Biochemist: The target is the bacterial small ribosomal subunit protein bS6, with this sequence: MASSYRAIVVLNPTLGDEGLTALTDSIKAKVESSATIDSLDVLGMKQLAYEIEDQRNGYYVQINFTAEGDFPSELERVLNITDGVLRYLVVRIGE

The starting antibody Fv is: VH: QITLKESGPTLVKPTQTLTLTCTFSGFSLSTSRYGVSWIRQPPGKALEWLASIGSSDSPYYNPSLKSRLTVTKDTSKNQVVLTMTNMDPVDTATYYCARFRRYGFDYWGQGTLVTVSS VL: DIQMTQSPSSLSTSVGDRVTITCRASQDIIFNFAWYQQKPGKAPKLLIYDQKRLQSGVASRFSGSGSGTDFTFTISSLQPEDVATYFCQQGSANSVTFGQGTKLEIK

In silico complex, binder last:
Amino acid sequence: MASSYRAIVVLNPTLGDEGLTALTDSIKAKVESSATIDSLDVLGMKQLAYEIEDQRNGYYVQINFTAEGDFPSELERVLNITDGVLRYLVVRIGE
Amino acid sequence: QITLKESGPTLVKPTQTLTLTCTFSGFSLSTSRYGVSWIRQPPGKALEWLASIGSSDSPYYNPSLKSRLTVTKDTSKNQVVLTMTNMDPVDTATYYCARFRRYGFDYWGQGTLVTVSS
Amino acid sequence: DIQMTQSPSSLSTSVGDRVTITCRASQDIIFNFAWYQQKPGKAPKLLIYDQKRLQSGVASRFSGSGSGTDFTFTISSLQPEDVATYFCQQGSANSVTFGQGTKLEIK
């Protein structure tokens, strides 16, 4: 019933250190509300393949989690409308 | 409605400089959403990315060809120009310009075959 | 530089069959993975972007999956018009590598 997933989320560096921490914590709380976090890794500032919203860099957060089938789609929906999120991808990983 | 078209010479001699123009319509490089890339395909072989340019004036180049490539843009004319120096017969290929958005090339020109021969 | 290795290099199967093509990258790919269809004499057509997302106007029988270094492209039920070469791509504006392609034929 539950599967393993990976969320990769790129945050806007103009949020500053406090803003990046707050948004990371907010996303973590959203995942914890409906899934089990297996790991959360702040990968840090990385150069984007091209500019997104006039940013050449993004702040990368990776969250591995275990969830029921509909939560990953809900997470993508929430991320799509979340201020400060430049890019996101949620994929199913191994069983 | 979105179109791209490559124009320029179809025959170039070895050592000469190739100049190709991509003329596009239906979108603009003035926004951070879109860009144009040059990609070539030698007959019967894989695609090879050459260069990209977006809303920034800082183009990106294939590192193995960087010393030979220049890309410029004219956003008022919806044009991107590729210059490739010191052409060689191995550079014979179909040259495409393509639009990128969200990390894919969603619209392509028809391509222009450039033959490098004496 | 990231190398992309596709399997198989060619494939012959029947209308209605499920088709699976794989790409392996020499390094982890976080974003910027796509699949294209190319017919002889034509420019490539984008089918799948960001590993799994279906491009607008592309039939729902096409799908993509995978993460890390292993990526899979699937045609759920092969149609006659799907005869083409298919390739994967990693990267976007500033470091792009294409797979060598898989030629798909109907037997």

Structural biologist: All the structures and binding effects here come from computation, not from measurement.

Biochemist: Numbering sequentially along the heavy chain (HC) and light chain (LC), the first step combines HC Y60→D, LC F31→I and LC N32→E. What happens?

Structural biologist: The combination is predicted to strengthen binding and becomes the running best. In CDR-L1, LC N32 hydrogen-bonds to target R87, whereas glutamate packs against it and forms a salt bridge. LC I31 keeps the phenylalanine's contacts with target I8, R87 and L89 but gives up V10 and Y60. HC position 60 makes no steady contact before or after. The new charge pair plausibly helps, though this step doesn't isolate it.

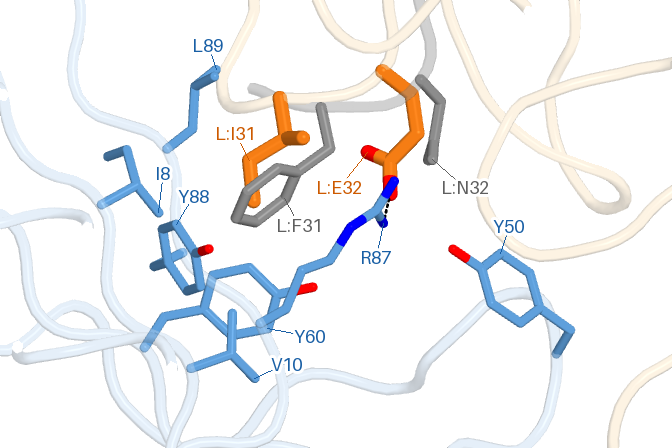
LC F31→I and N32→E near target I8, R87 and L89, with old side chains gray, new ones orange and target residues blue. In every panel, a dashed line is a polar contact in that particular model; the text counts only contacts that most of the models share.

Biochemist: What about HC R102→E, in CDR-H3?

Structural biologist: It is predicted to stabilize the complex, so it carries forward. Both residues lie against target Y50. Backbone hydrogen bonds to target Y50 and R87 disappear, as does the HC S55 bond to target E51, while LC E32 gains contact with target A49. These changes don't readily explain the gain.

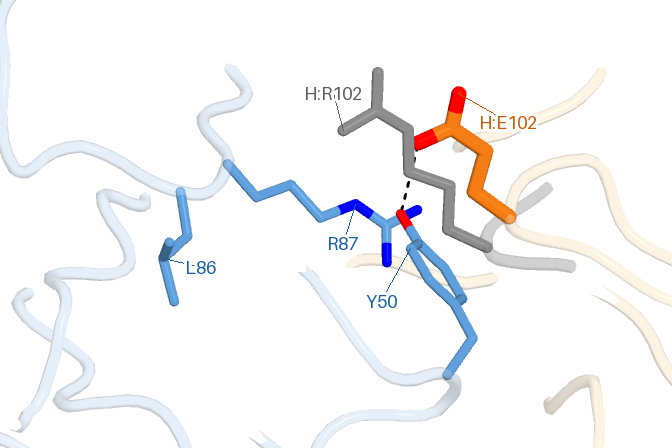
HC R102→E beside target Y50 and R87.

Biochemist: And HC E102→L with LC D50→V and R53→M?

Structural biologist: Binding is predicted to weaken sharply, and the running best stands. In CDR-L2, LC D50 normally pairs with target R87, and LC R53 with target E76. Hydrophobic replacements cannot form those salt bridges, a likely cost, but the variant can't be placed reliably enough to show its contacts.

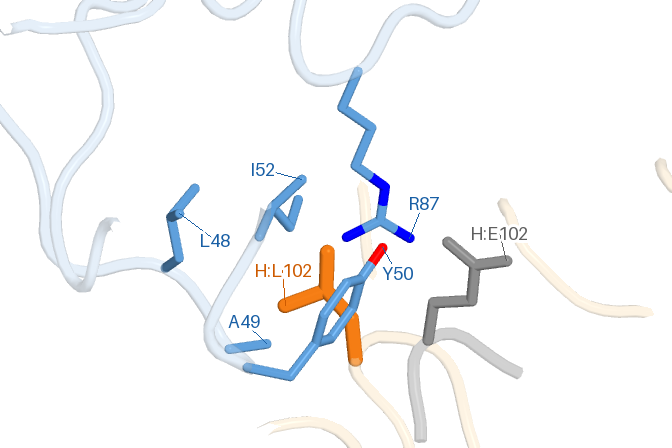
HC E102→L near target Y50, I52 and R87, overlaid on the earlier design's pose.

Biochemist: How does LC K52→W fare?

Structural biologist: It is predicted to weaken binding and is dropped. Tryptophan keeps the hydrogen bond to the target V90 backbone and the packing against V91, but loses lysine's salt bridge to target E76 and contact with L89. The LC D28 salt bridge to target R6 also goes. Positive charge seems to suit this spot better than aromatic bulk.

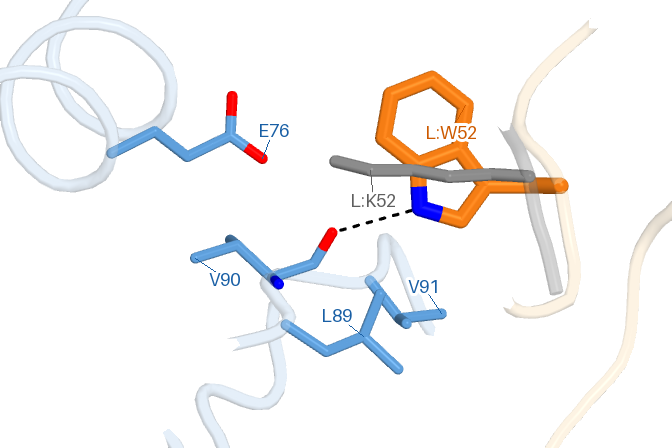
LC K52→W among target E76, L89, V90 and V91.

Biochemist: What comes of HC E102→L with LC I29→D and E32→W?

Structural biologist: The set is predicted to destabilize the complex greatly, so it isn't kept. Tryptophan cannot reproduce the salt bridge from LC E32 to target R87. That may contribute, but no dependable binding arrangement emerges, and the mutations' effects can't be separated.

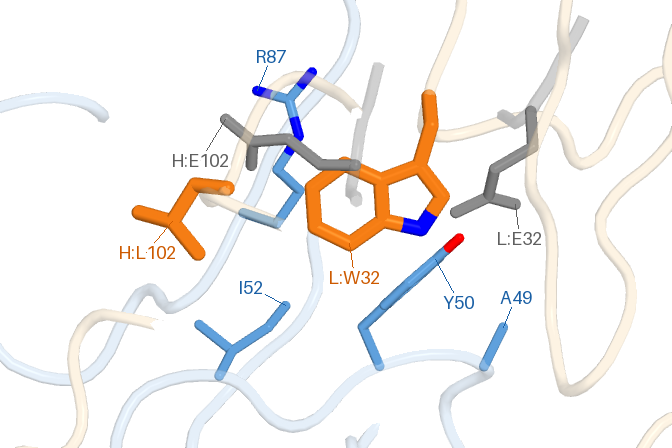
LC E32→W and HC E102→L near target A49, Y50 and R87.

Biochemist: What does LC E32→A do alone?

Structural biologist: It is predicted to weaken binding severely and is discarded. Glutamate packs against target A49 and R87 and pairs with the arginine's charge; alanine only grazes R87. New HC contacts with target E51, I52 and D54 don't compensate. This single mutation suggests that an acidic side chain reaching target R87 is central to the interface.

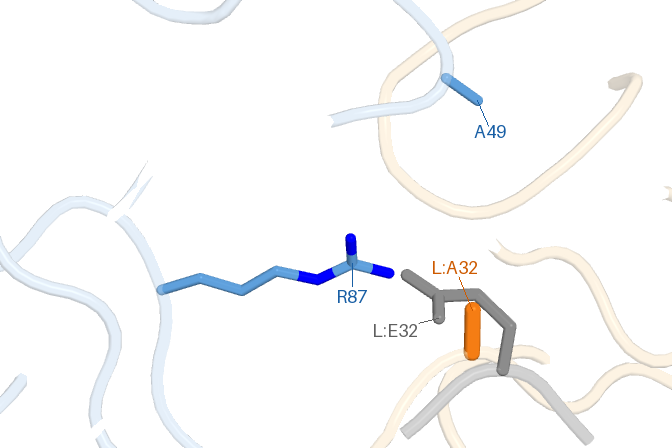
LC E32→A beside target A49 and R87.

Biochemist: And LC R53→A?

Structural biologist: This is predicted to destabilize the complex, so arginine stays. It supplies a salt bridge to target E76 and a hydrogen bond to the target Y88 backbone, while alanine makes no lasting contact. LC K52 also loses its packing against target L89. The penalty is smaller than for trimming LC E32.

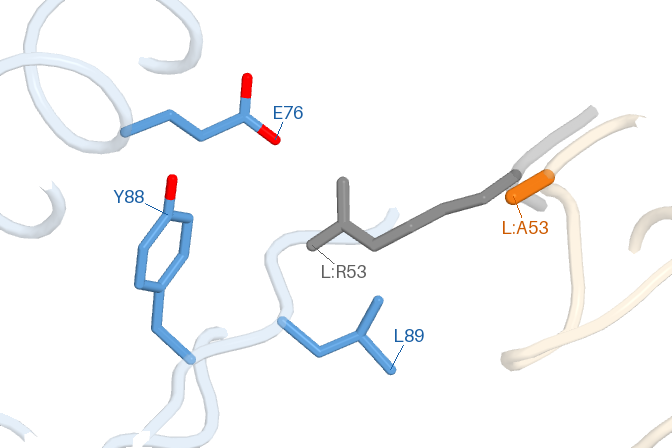
LC R53→A near target E76, Y88 and L89.

Biochemist: What happens with LC I30→L?

Structural biologist: It is predicted to strengthen binding greatly, giving a new running best. Leucine retains isoleucine's contacts with target I8, K46 and Y60 and also reaches L43. In CDR-L3, LC N94 gains a hydrogen bond to the target A49 backbone. Leucine and isoleucine are the same size, so branching farther from the backbone probably fits this largely hydrophobic patch of strands better.

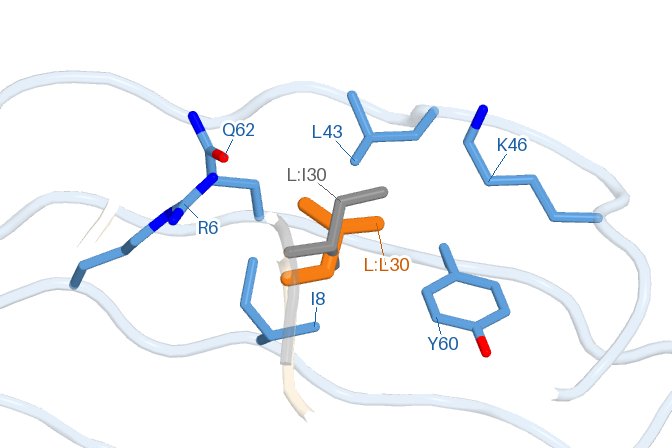
LC I30→L among target I8, L43, K46 and Y60.

Biochemist: How about LC I29→Y, K52→G and R53→N?

Structural biologist: Together they are predicted to destabilize the complex badly, and none is retained. The variant's placement is uncertain. Still, LC K52 and R53 both pair with target E76 in the running best, and neither replacement is charged, so the result fits the earlier single mutations there.

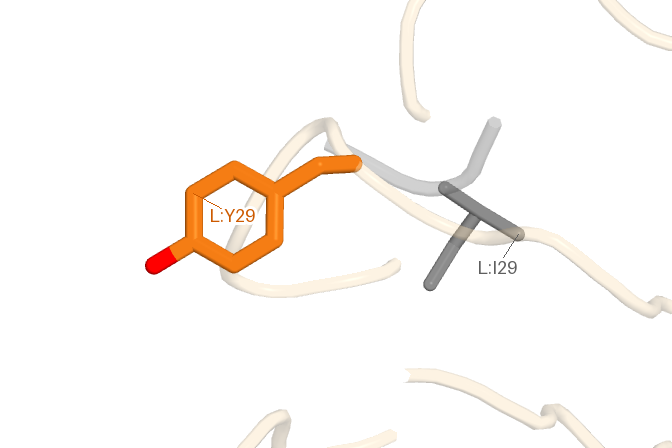
LC I29→Y overlaid on the earlier design's pose, with no target residue close enough to draw.

Biochemist: Next is HC R101→N with LC I31→M and E32→D. What follows?

Structural biologist: Binding is predicted to weaken greatly, leaving the running best unchanged. HC position 101 only brushes target Y50 either way. LC M31 adds contact with target Y88, and LC D32 still pairs with target R87. However, LC L30 loses target K46 and Y60, and LC A93 loses its backbone hydrogen bond with target A49. The shorter acid or the methionine may shift the loops.

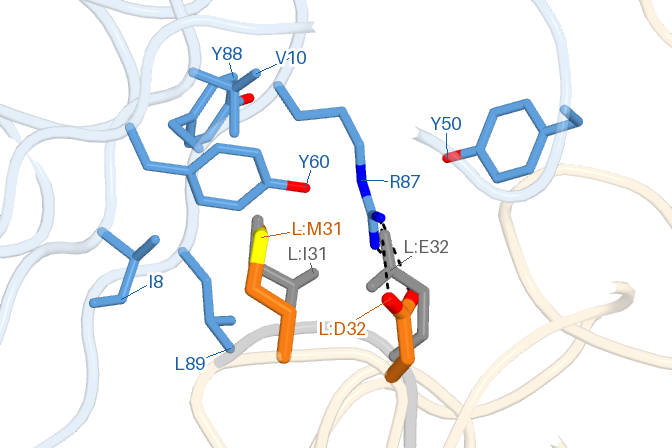
LC I31→M and E32→D near target I8, R87, Y88 and L89.

Biochemist: And HC E102→K with LC I31→L and E32→D?

Structural biologist: That too is predicted to weaken binding sharply and is set aside. LC L31 touches the same residues as isoleucine, and HC K102 adds backbone hydrogen bonds to target Y50 and R87. LC D32 keeps the salt bridge but not the packing against target A49, and LC A93 and N94 lose their hydrogen bonds to that residue. Charge without glutamate's reach may be insufficient, though aspartate isn't tested alone.

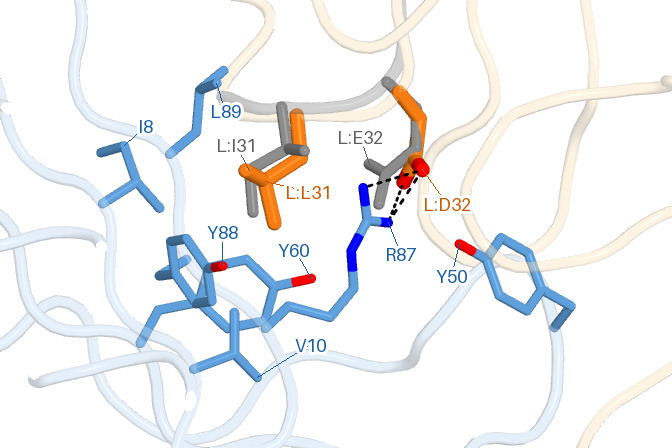
LC I31→L and E32→D beside target I8, R87 and L89.

Biochemist: What about HC E102→K by itself?

Structural biologist: It is predicted to leave binding about the same, and glutamate stays. Lysine still rests against target Y50 and adds a backbone hydrogen bond to target R87, so negative charge seems unnecessary here. The LC hydrogen bonds to target A49 vanish again, perhaps offset by new HC contacts with target E51. This points to the LC mutations in the previous step, although losing those bonds can't alone explain that result.

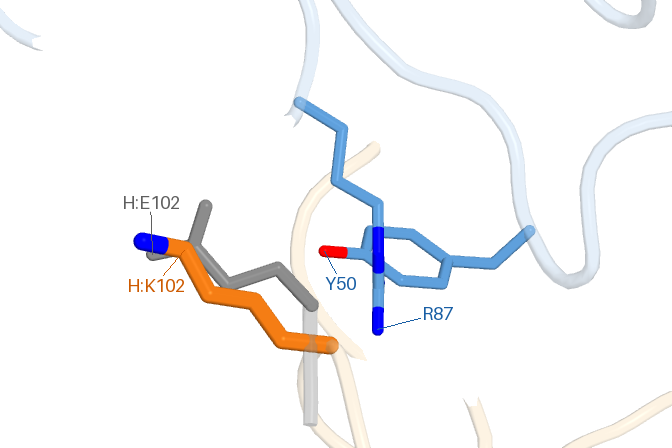
HC E102→K beside target Y50 and R87.

Biochemist: What do LC I31→Y, E32→M and Q51→Y do together?

Structural biologist: The set is predicted to weaken binding greatly and isn't kept. Methionine removes the charge facing target R87, and the tyrosines may crowd target L89, which LC I31 and Q51 both touch. Without a reliable structure, that remains an inference.

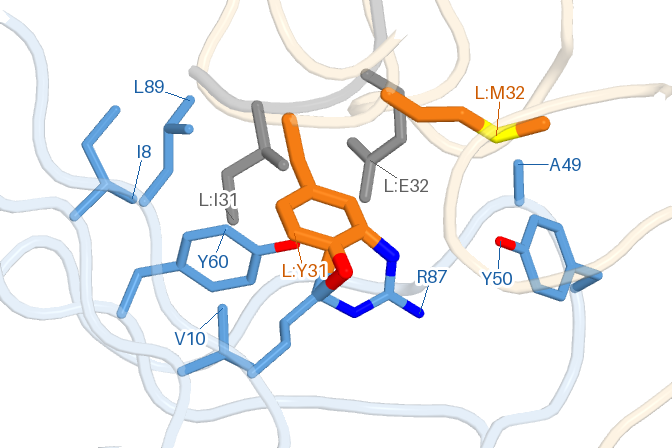
LC I31→Y and E32→M near target I8, A49, R87 and L89.

Biochemist: How does HC E102→L fare with LC L30→W and A93→W?

Structural biologist: The trio is predicted to destabilize the complex severely and is dropped. LC W30 touches the same patch as leucine, while LC W93 trades target Y50 for K46, and HC L102 trades target Y50 for I52 and R87. LC D28 and I29 lose their hold on target R6. The large rings may displace CDR-L1, but no single mutation can be blamed.

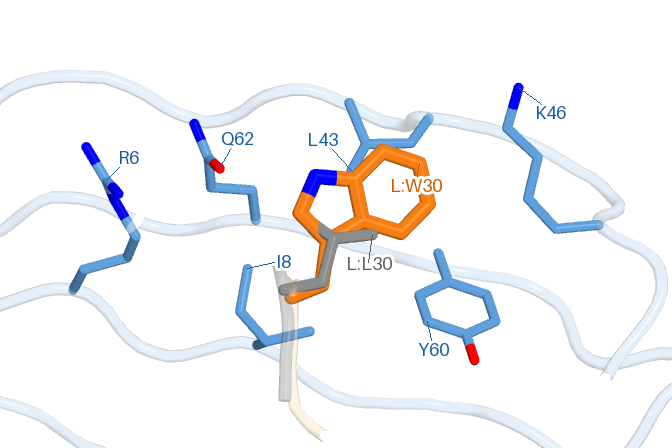
LC L30→W among target R6, I8, L43, K46 and Y60.

Biochemist: And LC I29→R?

Structural biologist: It is predicted to weaken binding sharply, so isoleucine stays. Arginine reaches target I8 and L43 and hydrogen-bonds to Q62, but the backbone bond to target R6 goes. LC L30 loses target I8, and CDR-L3 loses backbone bonds with target A49. Arginine appears to compete for leucine's patch.

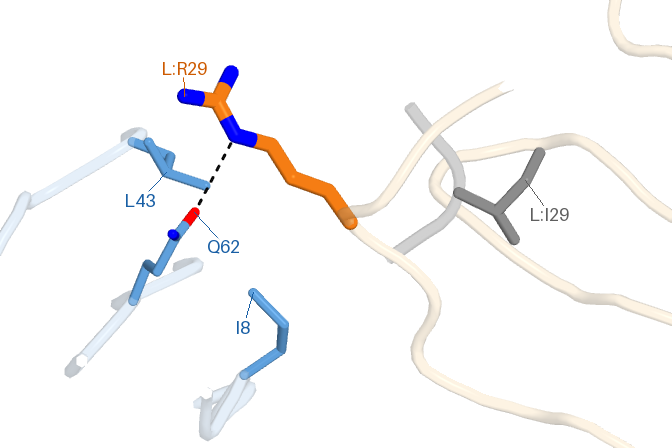
LC I29→R near target I8, L43 and Q62.

Biochemist: Which design is best overall?

Structural biologist: The one carrying HC Y60→D and R102→E with LC I30→L, F31→I and N32→E. It is predicted to bind far more strongly than the start, with a confidently modelled interface: VH: QITLKESGPTLVKPTQTLTLTCTFSGFSLSTSRYGVSWIRQPPGKALEWLASIGSSDSPDYNPSLKSRLTVTKDTSKNQVVLTMTNMDPVDTATYYCARFREYGFDYWGQGTLVTVSS VL: DIQMTQSPSSLSTSVGDRVTITCRASQDILIEFAWYQQKPGKAPKLLIYDQKRLQSGVASRFSGSGSGTDFTFTISSLQPEDVATYFCQQGSANSVTFGQGTKLEIK

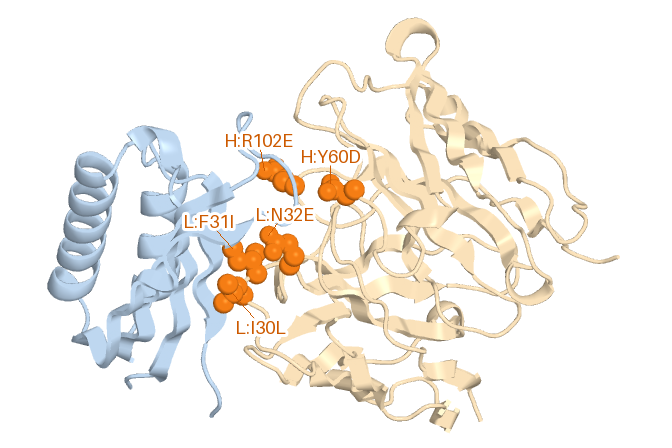
The whole final complex, with the target pale blue, the binder pale orange and side chains differing from the start as orange spheres.

Biochemist: What does this target want from a binder?

Structural biologist: The predictions favor an LC-led interface with matched charges around closely fitted aliphatic residues. That means glutamate at LC 32, alongside LC D50, for target R87; LC K52 and R53 for target E76; leucine at LC 30 for target I8, L43, K46 and Y60; and isoleucine at LC 31 against target I8 and L89.

In the final model, LC D28 also pairs with target R6 and HC D60 with target R56, while CDR-L3 hydrogen-bonds to the target backbone at L48 and A49. HC F100 and E102 cover target Y50, with lysine about as good at HC 102.

The predictions argue against removing the LC charges at 32, 52 and 53 or placing arginine at LC 29. Less certainly, because those mutations come in groups, they also disfavor shortening LC E32 and putting large aromatics at LC 30 or 31.